Designing a nanobody against an Escherichia coli phage tail protein

The target is a phage tail protein from Escherichia coli, or possibly one domain of it: SHRALSEHKTLSVSWSHYHSLRVFTCDFKVEANERDSFEKFLARHEGYKSFFWRPPGINRKIRVVCRTWSATEHITYTDFSCQFDEVVI

The starting binder is a 123-residue nanobody: QVQLQESGGGLVQAGGSLRLTCALSERISNAIAFGWFRQPPGKEREFVASLIRFGGITHYTDSVKGRFTISRDNAENTLYLQMNSLKTEDTAVYYCAAADTGFYISDGSDAYWGQGTQVTVSS

Numbering runs sequentially along each chain, without an antibody scheme. The target site combines a helical face bearing Glu34, Ser37, Phe38 and Phe41 with aromatic strand residues, including Phe28, Phe51, Phe52 and Trp53. Its loops add His8, Thr10 and the positively charged Arg54 and Lys61. The nanobody meets this surface with its three binding loops, chiefly CDR2 and CDR3.

All structures and binding changes here are computed, not measured. Each variant is built on the baseline, the best design so far, and its substitutions are kept only if it improves on that design.

1. Ser29Asn + Phe54Ile + Phe103Leu + Tyr104Gln is a large predicted loss for binding. In the baseline, binder Phe54 in CDR2 rests against target Phe28, Val30, Ser37 and Phe38. In CDR3, Phe103 sits among target Phe28, Phe41, Phe51 and Trp53, while Tyr104 lies against target Phe52, Arg54 and Lys61. The variant has no reliable pose. Removing three aromatic rings is a likelier cause than changing the binder's peripheral Ser29, though the effects cannot be separated.

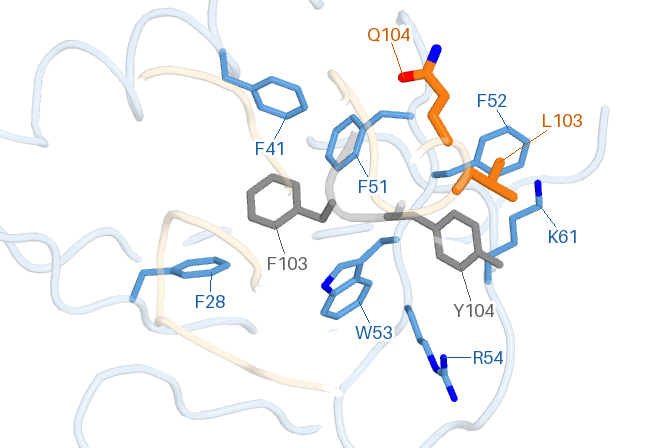
Phe103Leu + Tyr104Gln is overlaid on the baseline pose near target Phe41, Phe52, Trp53 and Arg54, with old side chains gray, new ones orange and target residues blue. The close-ups each come from a single predicted structure, whose polar contacts are dashed; the description keeps to bonds found in a majority of the models.

2. Ile32Thr + Arg53Gly + Phe54Trp + Asp107Thr is likely to be highly detrimental to binding, relative to the baseline. It removes the salt bridges from binder Arg53 to target Glu34 and from binder Asp107 to target Lys61. It also enlarges the CDR2 ring and shrinks the CDR1 side chain touching target Phe41. The model cannot place this variant confidently, and any of these changes could contribute.

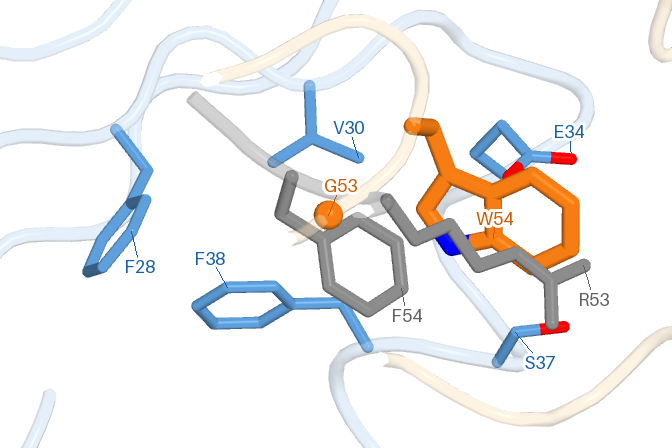
Phe54Trp + Arg53Gly is overlaid on the baseline pose beside target Phe28, Val30, Glu34, Ser37 and Phe38.

3. As a variant of the baseline, Tyr104Trp is predicted to be a much weaker binder. The tyrosine fits against target Phe52, Arg54 and Lys61, whereas tryptophan yields no dependable complex. Being aromatic is apparently insufficient here, perhaps because the fused rings have the wrong shape.

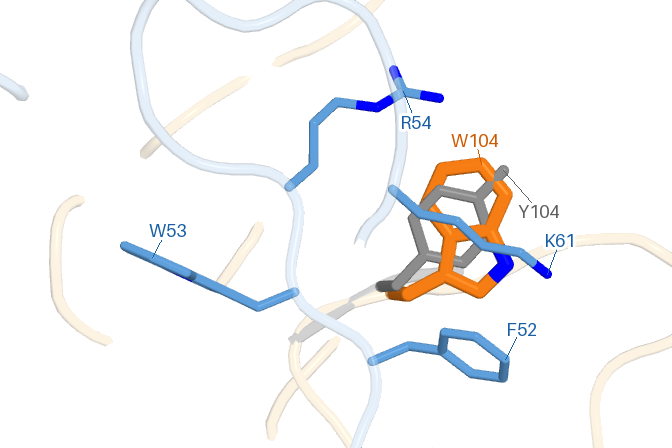
Tyr104Trp is shown with target Phe52, Trp53, Arg54 and Lys61.

4. Gly55Leu + Ile57Val + Asp100Asn + Gly102Ala is a large loss for modelled binding. In the baseline, the backbone of binder Gly55 hydrogen-bonds to target His8 and Thr10, and that of binder Asp100 to target Arg44. Binder Ile57 touches target Leu11 and Pro56, and binder Gly102 grazes the aromatic patch. Replacing glycines can restrict a loop's shape, but without a credible pose the cause remains open.

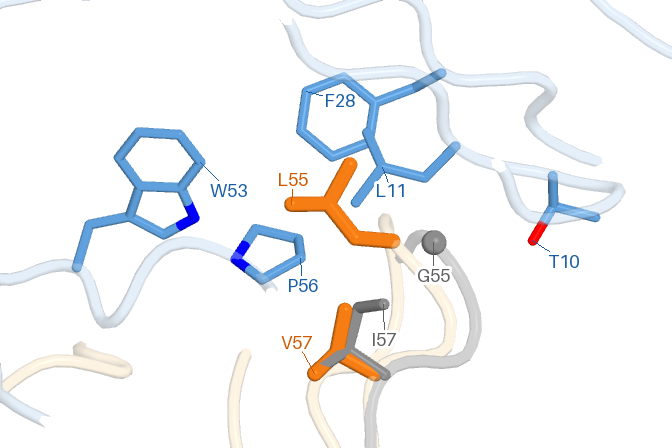
Gly55Leu + Ile57Val is overlaid on the baseline pose near target Thr10, Leu11, Phe28, Trp53 and Pro56.

5. Ile32Trp is likely to be severely detrimental to binding. The CDR1 isoleucine leans on Phe41 of the target helix, and no convincing arrangement emerges with tryptophan. The space beside the helix may be too small for so bulky a side chain.

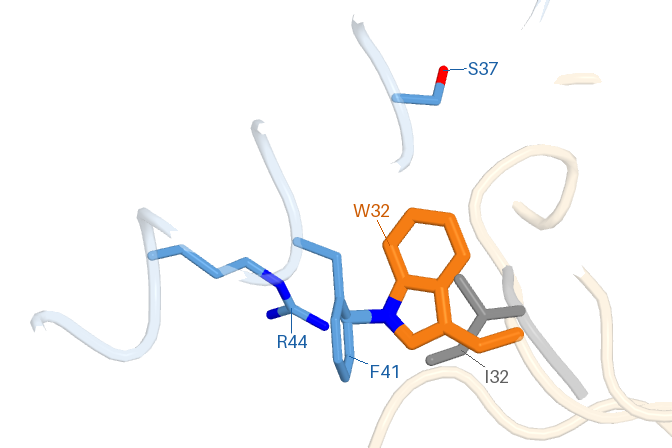
Ile32Trp is shown with target Ser37, Phe41 and Arg44.

6. Thr101Asp is predicted to bind about as well as the baseline. Both side chains at this CDR3 position only brush target Phe41, His45, Phe51 and Phe52. Elsewhere, binder Ser106 loses its hydrogen bond to target Arg54, and binder Asp107 its salt bridge to target Lys61. The contacts do not explain why this costs so little. The baseline stays unchanged.

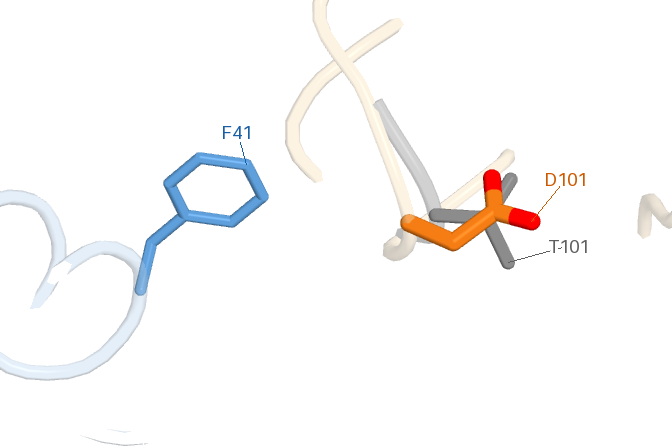
Thr101Asp is shown beside target Phe41.

7. Tyr104Leu is a large predicted loss for binding. Leucine is hydrophobic but lacks the flat ring that tyrosine presents to target Phe52, Arg54 and Lys61, and the variant cannot be placed reliably. Aromatic rings suit both other rings and positive charges. Together with the tryptophan result, this suggests that both chemistry and size matter here.

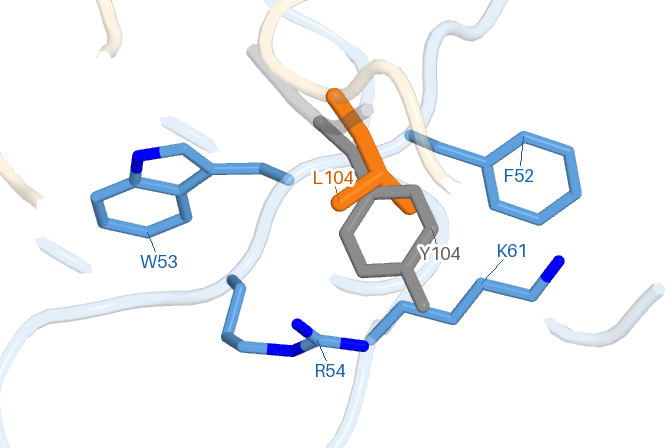
Tyr104Leu is shown with target Phe52, Trp53, Arg54 and Lys61.

8. Gly56Asn + Asp100Glu + Gly102Asn + Asp107Gly is likely to harm binding greatly. Side chains replace two binder glycines that skim the target, the residue bonded to target Arg44 lengthens, and the charge paired with target Lys61 disappears. Crowding, altered loop shape or the missing salt bridge could each explain why no trustworthy pose results.

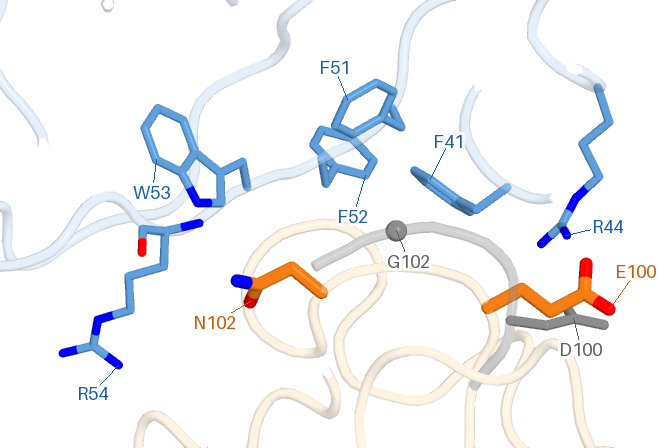
Gly102Asn + Asp100Glu is overlaid on the baseline pose near target Phe41, Arg44, Phe51 and Phe52.

9. Arg53Tyr is expected to be a far weaker binder than the baseline. The CDR2 arginine forms a salt bridge with target Glu34 and a hydrogen bond with target Ser37. Tyrosine cannot supply the positive charge, a plausible reason why the model finds no convincing complex.

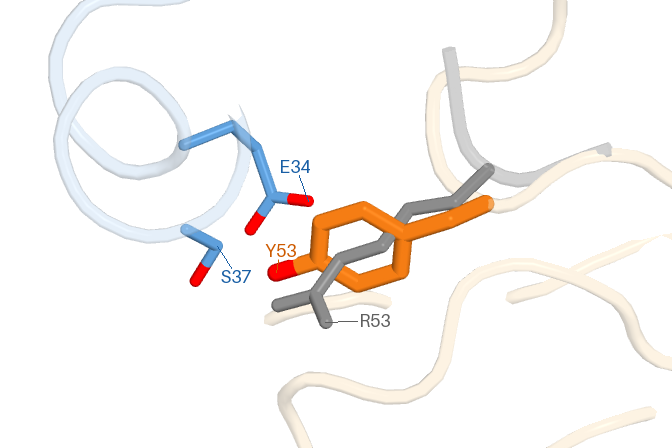
Arg53Tyr is overlaid on the baseline pose beside target Glu34 and Ser37.

10. Phe54Pro is a large computed loss for binding. Proline removes the aromatic ring that meets target Phe28, Val30, Ser37 and Phe38, and it also constrains the CDR2 backbone. Either effect could account for the absence of a reliable pose.

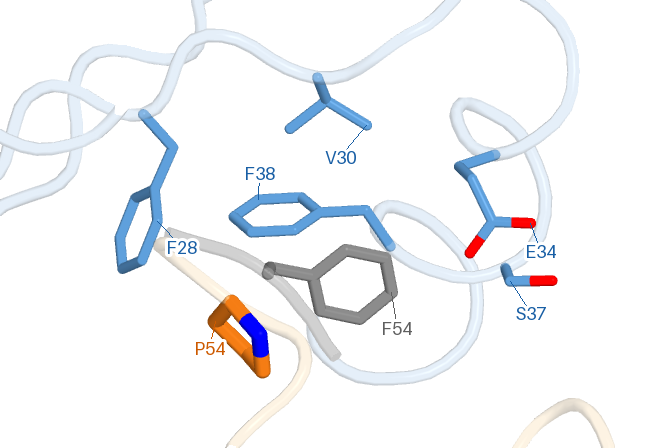
Phe54Pro is overlaid on the baseline pose near target Phe28, Val30, Ser37 and Phe38.

11. Ser106Asp is likely to be beneficial for binding, relative to the baseline. The CDR3 serine hydrogen-bonds to target Arg54, whereas the aspartate forms a salt bridge with target Lys61, which binder Asp107 gives up. Since one bridge replaces another, the benefit may come from placing more negative charge beside this positive patch. The variant becomes the baseline.

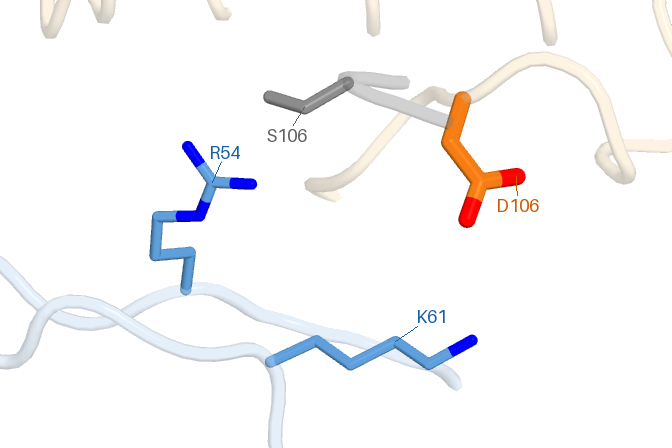
Ser106Asp is shown with target Arg54 and Lys61.

12. As a variant of the new baseline, Gly55Tyr is predicted to be a stronger binder. The backbone hydrogen bond to target Thr10 persists, while the new side chain settles against target Thr10, Leu11 and Phe28 and hydrogen-bonds to target Trp53. Binder Phe103 exchanges target Phe28 for Phe84, binder Ile57 leaves target Leu11, and binder Asn74 loses its hydrogen bond to target Glu34. The added packing and polar contact appear to outweigh these losses, and Gly55Tyr is carried forward.

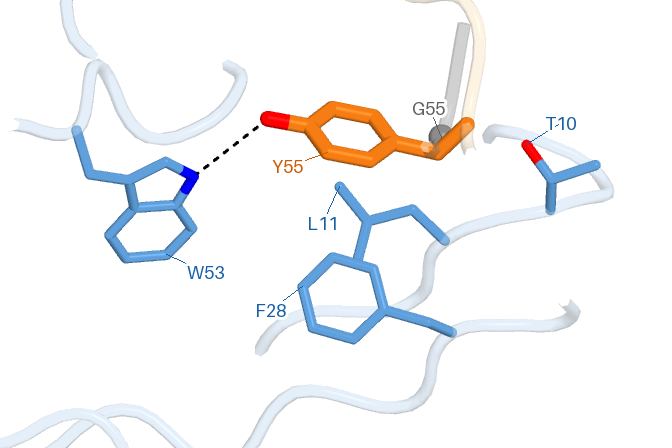
Gly55Tyr is shown with target Thr10, Leu11, Phe28 and Trp53.

13. Asn30Trp + Ile32Phe + Phe103Tyr + Tyr104Phe is a large predicted loss for binding. CDR1 gains bulk at position 30, which has no steady contact, and at position 32, beside target Phe41. In CDR3, position 104 loses its hydroxyl, while position 103 gains one amid target Phe41, Phe51, Trp53 and Phe84. Burying an unpaired hydroxyl can be costly, but with four changes and no dependable pose, none can be singled out.

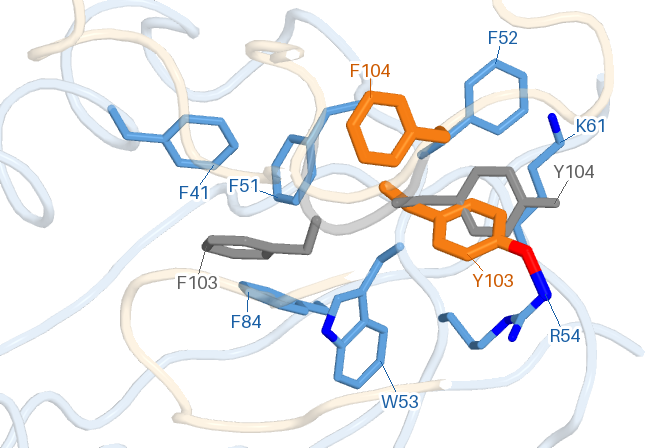
Phe103Tyr + Tyr104Phe is shown with target Phe41, Phe51, Phe52, Trp53, Arg54, Lys61 and Phe84.

14. Phe54Tyr is likely to be neutral for binding. The ring keeps its contacts with target Val30, Glu34, Ser37 and Phe38, and tyrosine adds hydrogen bonding to that serine, including its backbone. This may merely repay the cost of taking the hydroxyl out of water. The baseline retains phenylalanine.

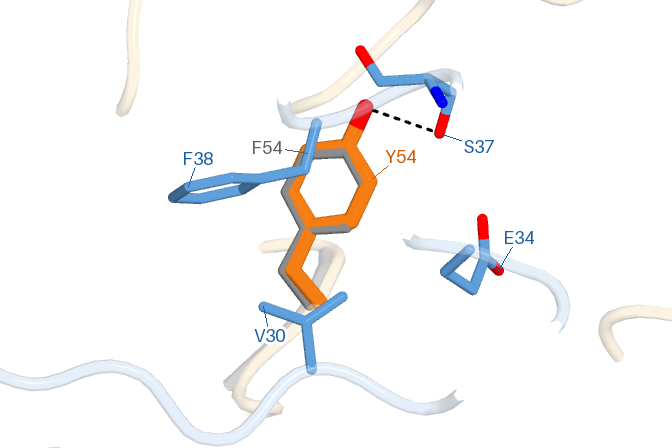
Phe54Tyr is shown with target Val30, Glu34, Ser37 and Phe38.

15. Ser29Thr + Ile32Thr + Ile57Asn + Thr101Asp is predicted to bind more strongly than the baseline. Binder Thr29, like the serine, makes no lasting contact, and binder Thr32 still touches target Phe41. Binder position 57 trades packing against target His8 and Pro56 for a hydrogen bond to that histidine. In CDR3, Asp101 turns a glancing contact with target His45 into a hydrogen bond, and Phe103 regains target Phe28. The new polar contacts plausibly help, but Thr101Asp alone is neutral in variant 6, so its value may depend on context. All four substitutions enter the baseline.

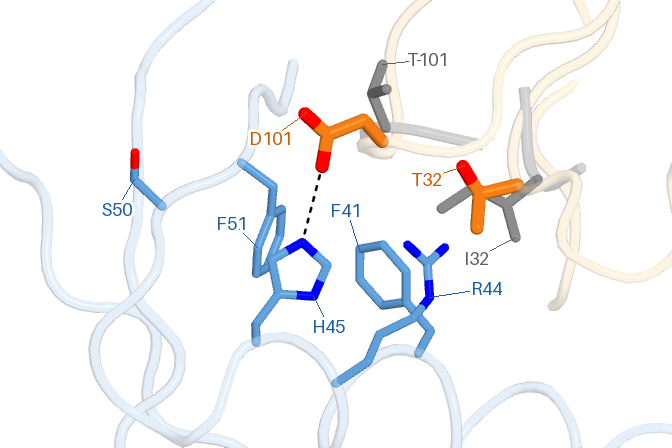
Thr101Asp + Ile32Thr is shown with target Phe41, Arg44, His45, Ser50 and Phe51.

16. Asn30Ser + Thr32Ile + Ala33Ser + Asn57Ile is a loss for modelled binding. Contacts at the three CDR1 positions are essentially unchanged. Restoring binder Ile57 gives up the hydrogen bond to target His8 and brings back packing against target His8 and Pro56. This points toward a preference for asparagine, although the variant does not isolate it.

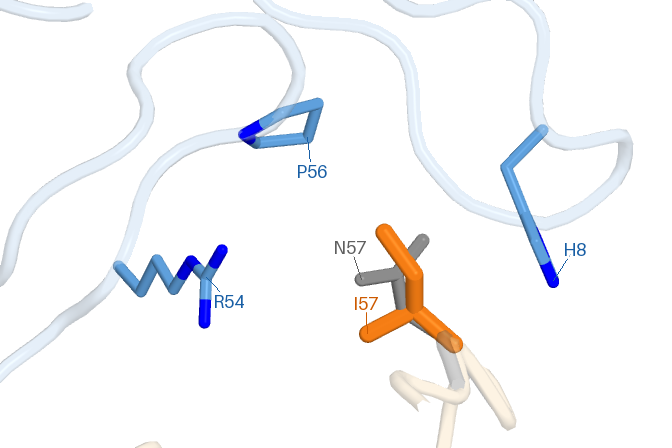
Asn57Ile is shown with target His8, Arg54 and Pro56.

17. Ala99Ser is likely to be neutral for binding, relative to the baseline. Neither residue at this CDR3 position steadily touches the target. Binder Phe103 gains a backbone hydrogen bond with target Arg54, and binder Tyr104 gains contact with target Trp53, yet these bring no clear benefit. Alanine stays.

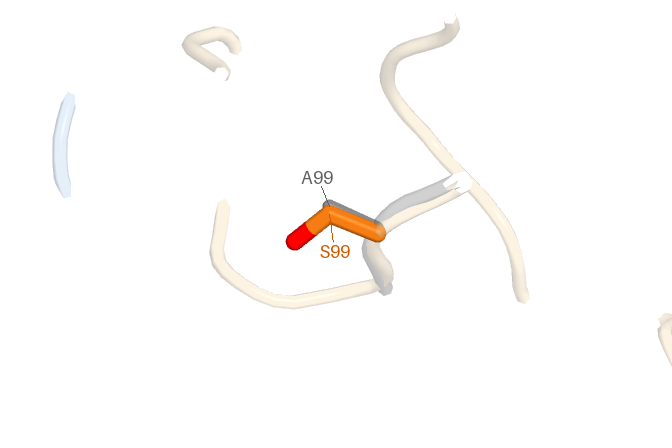
Ala99Ser is shown with no target residue close enough to draw.

18. Phe54Asn is predicted to be a much weaker binder than the baseline. The phenylalanine lies along target Glu34, Ser37 and Phe38, and the small, polar asparagine gives no credible complex. With tyrosine tolerated and proline also strongly disfavored, this position seems to need a six-membered aromatic ring against the helix.

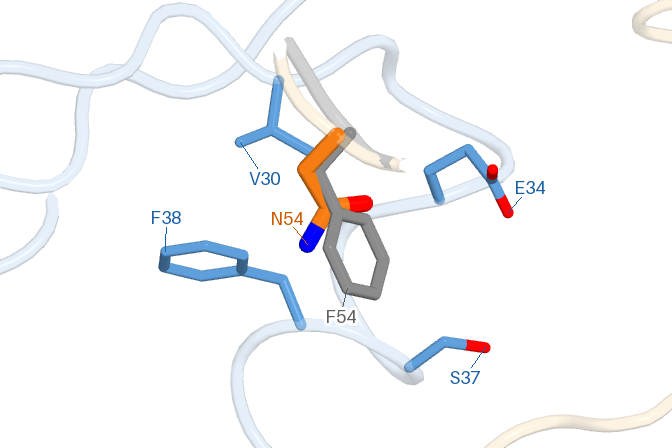
Phe54Asn is overlaid on the baseline pose near target Val30, Glu34, Ser37 and Phe38.

The best design overall is variant 15, with this sequence: QVQLQESGGGLVQAGGSLRLTCALSERITNATAFGWFRQPPGKEREFVASLIRFYGNTHYTDSVKGRFTISRDNAENTLYLQMNSLKTEDTAVYYCAAADDGFYIDDGSDAYWGQGTQVTVSS

It carries Ser29Thr + Ile32Thr + Gly55Tyr + Ile57Asn + Thr101Asp + Ser106Asp and is predicted to bind far better than the starting nanobody. In its confidently modelled interface, binder Asp106 pairs with target Arg54, and binder Asp107 again pairs with target Lys61.

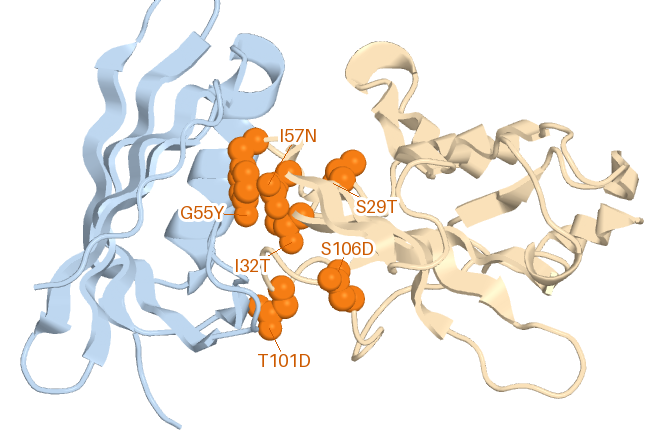
The whole final complex shows the target in pale blue, the binder in pale orange and the side chains that differ from the start as orange spheres.

For this target, the predictions favor an aromatic core bordered by matched polar groups. Binder Phe103 occupies the target's aromatic cluster and pairs its backbone with that of target Phe52. Binder position 104 favors tyrosine, position 54 takes phenylalanine or tyrosine against the helix, and position 55 benefits from a tyrosine reaching target Leu11, Phe28 and Trp53.

Around that core, they favor binder Arg53 opposite target Glu34, and aspartates at binder positions 106 and 107 opposite target Arg54 and Lys61. Binder Asn57 and Asp101 appear to suit target His8 and His45, though their benefit is seen only in combination. Binder position 32 suits a modest side chain such as threonine or isoleucine. The predictions argue against tryptophan there, against losing the ring at 54 or the charge at 53, and against leucine or tryptophan at 104.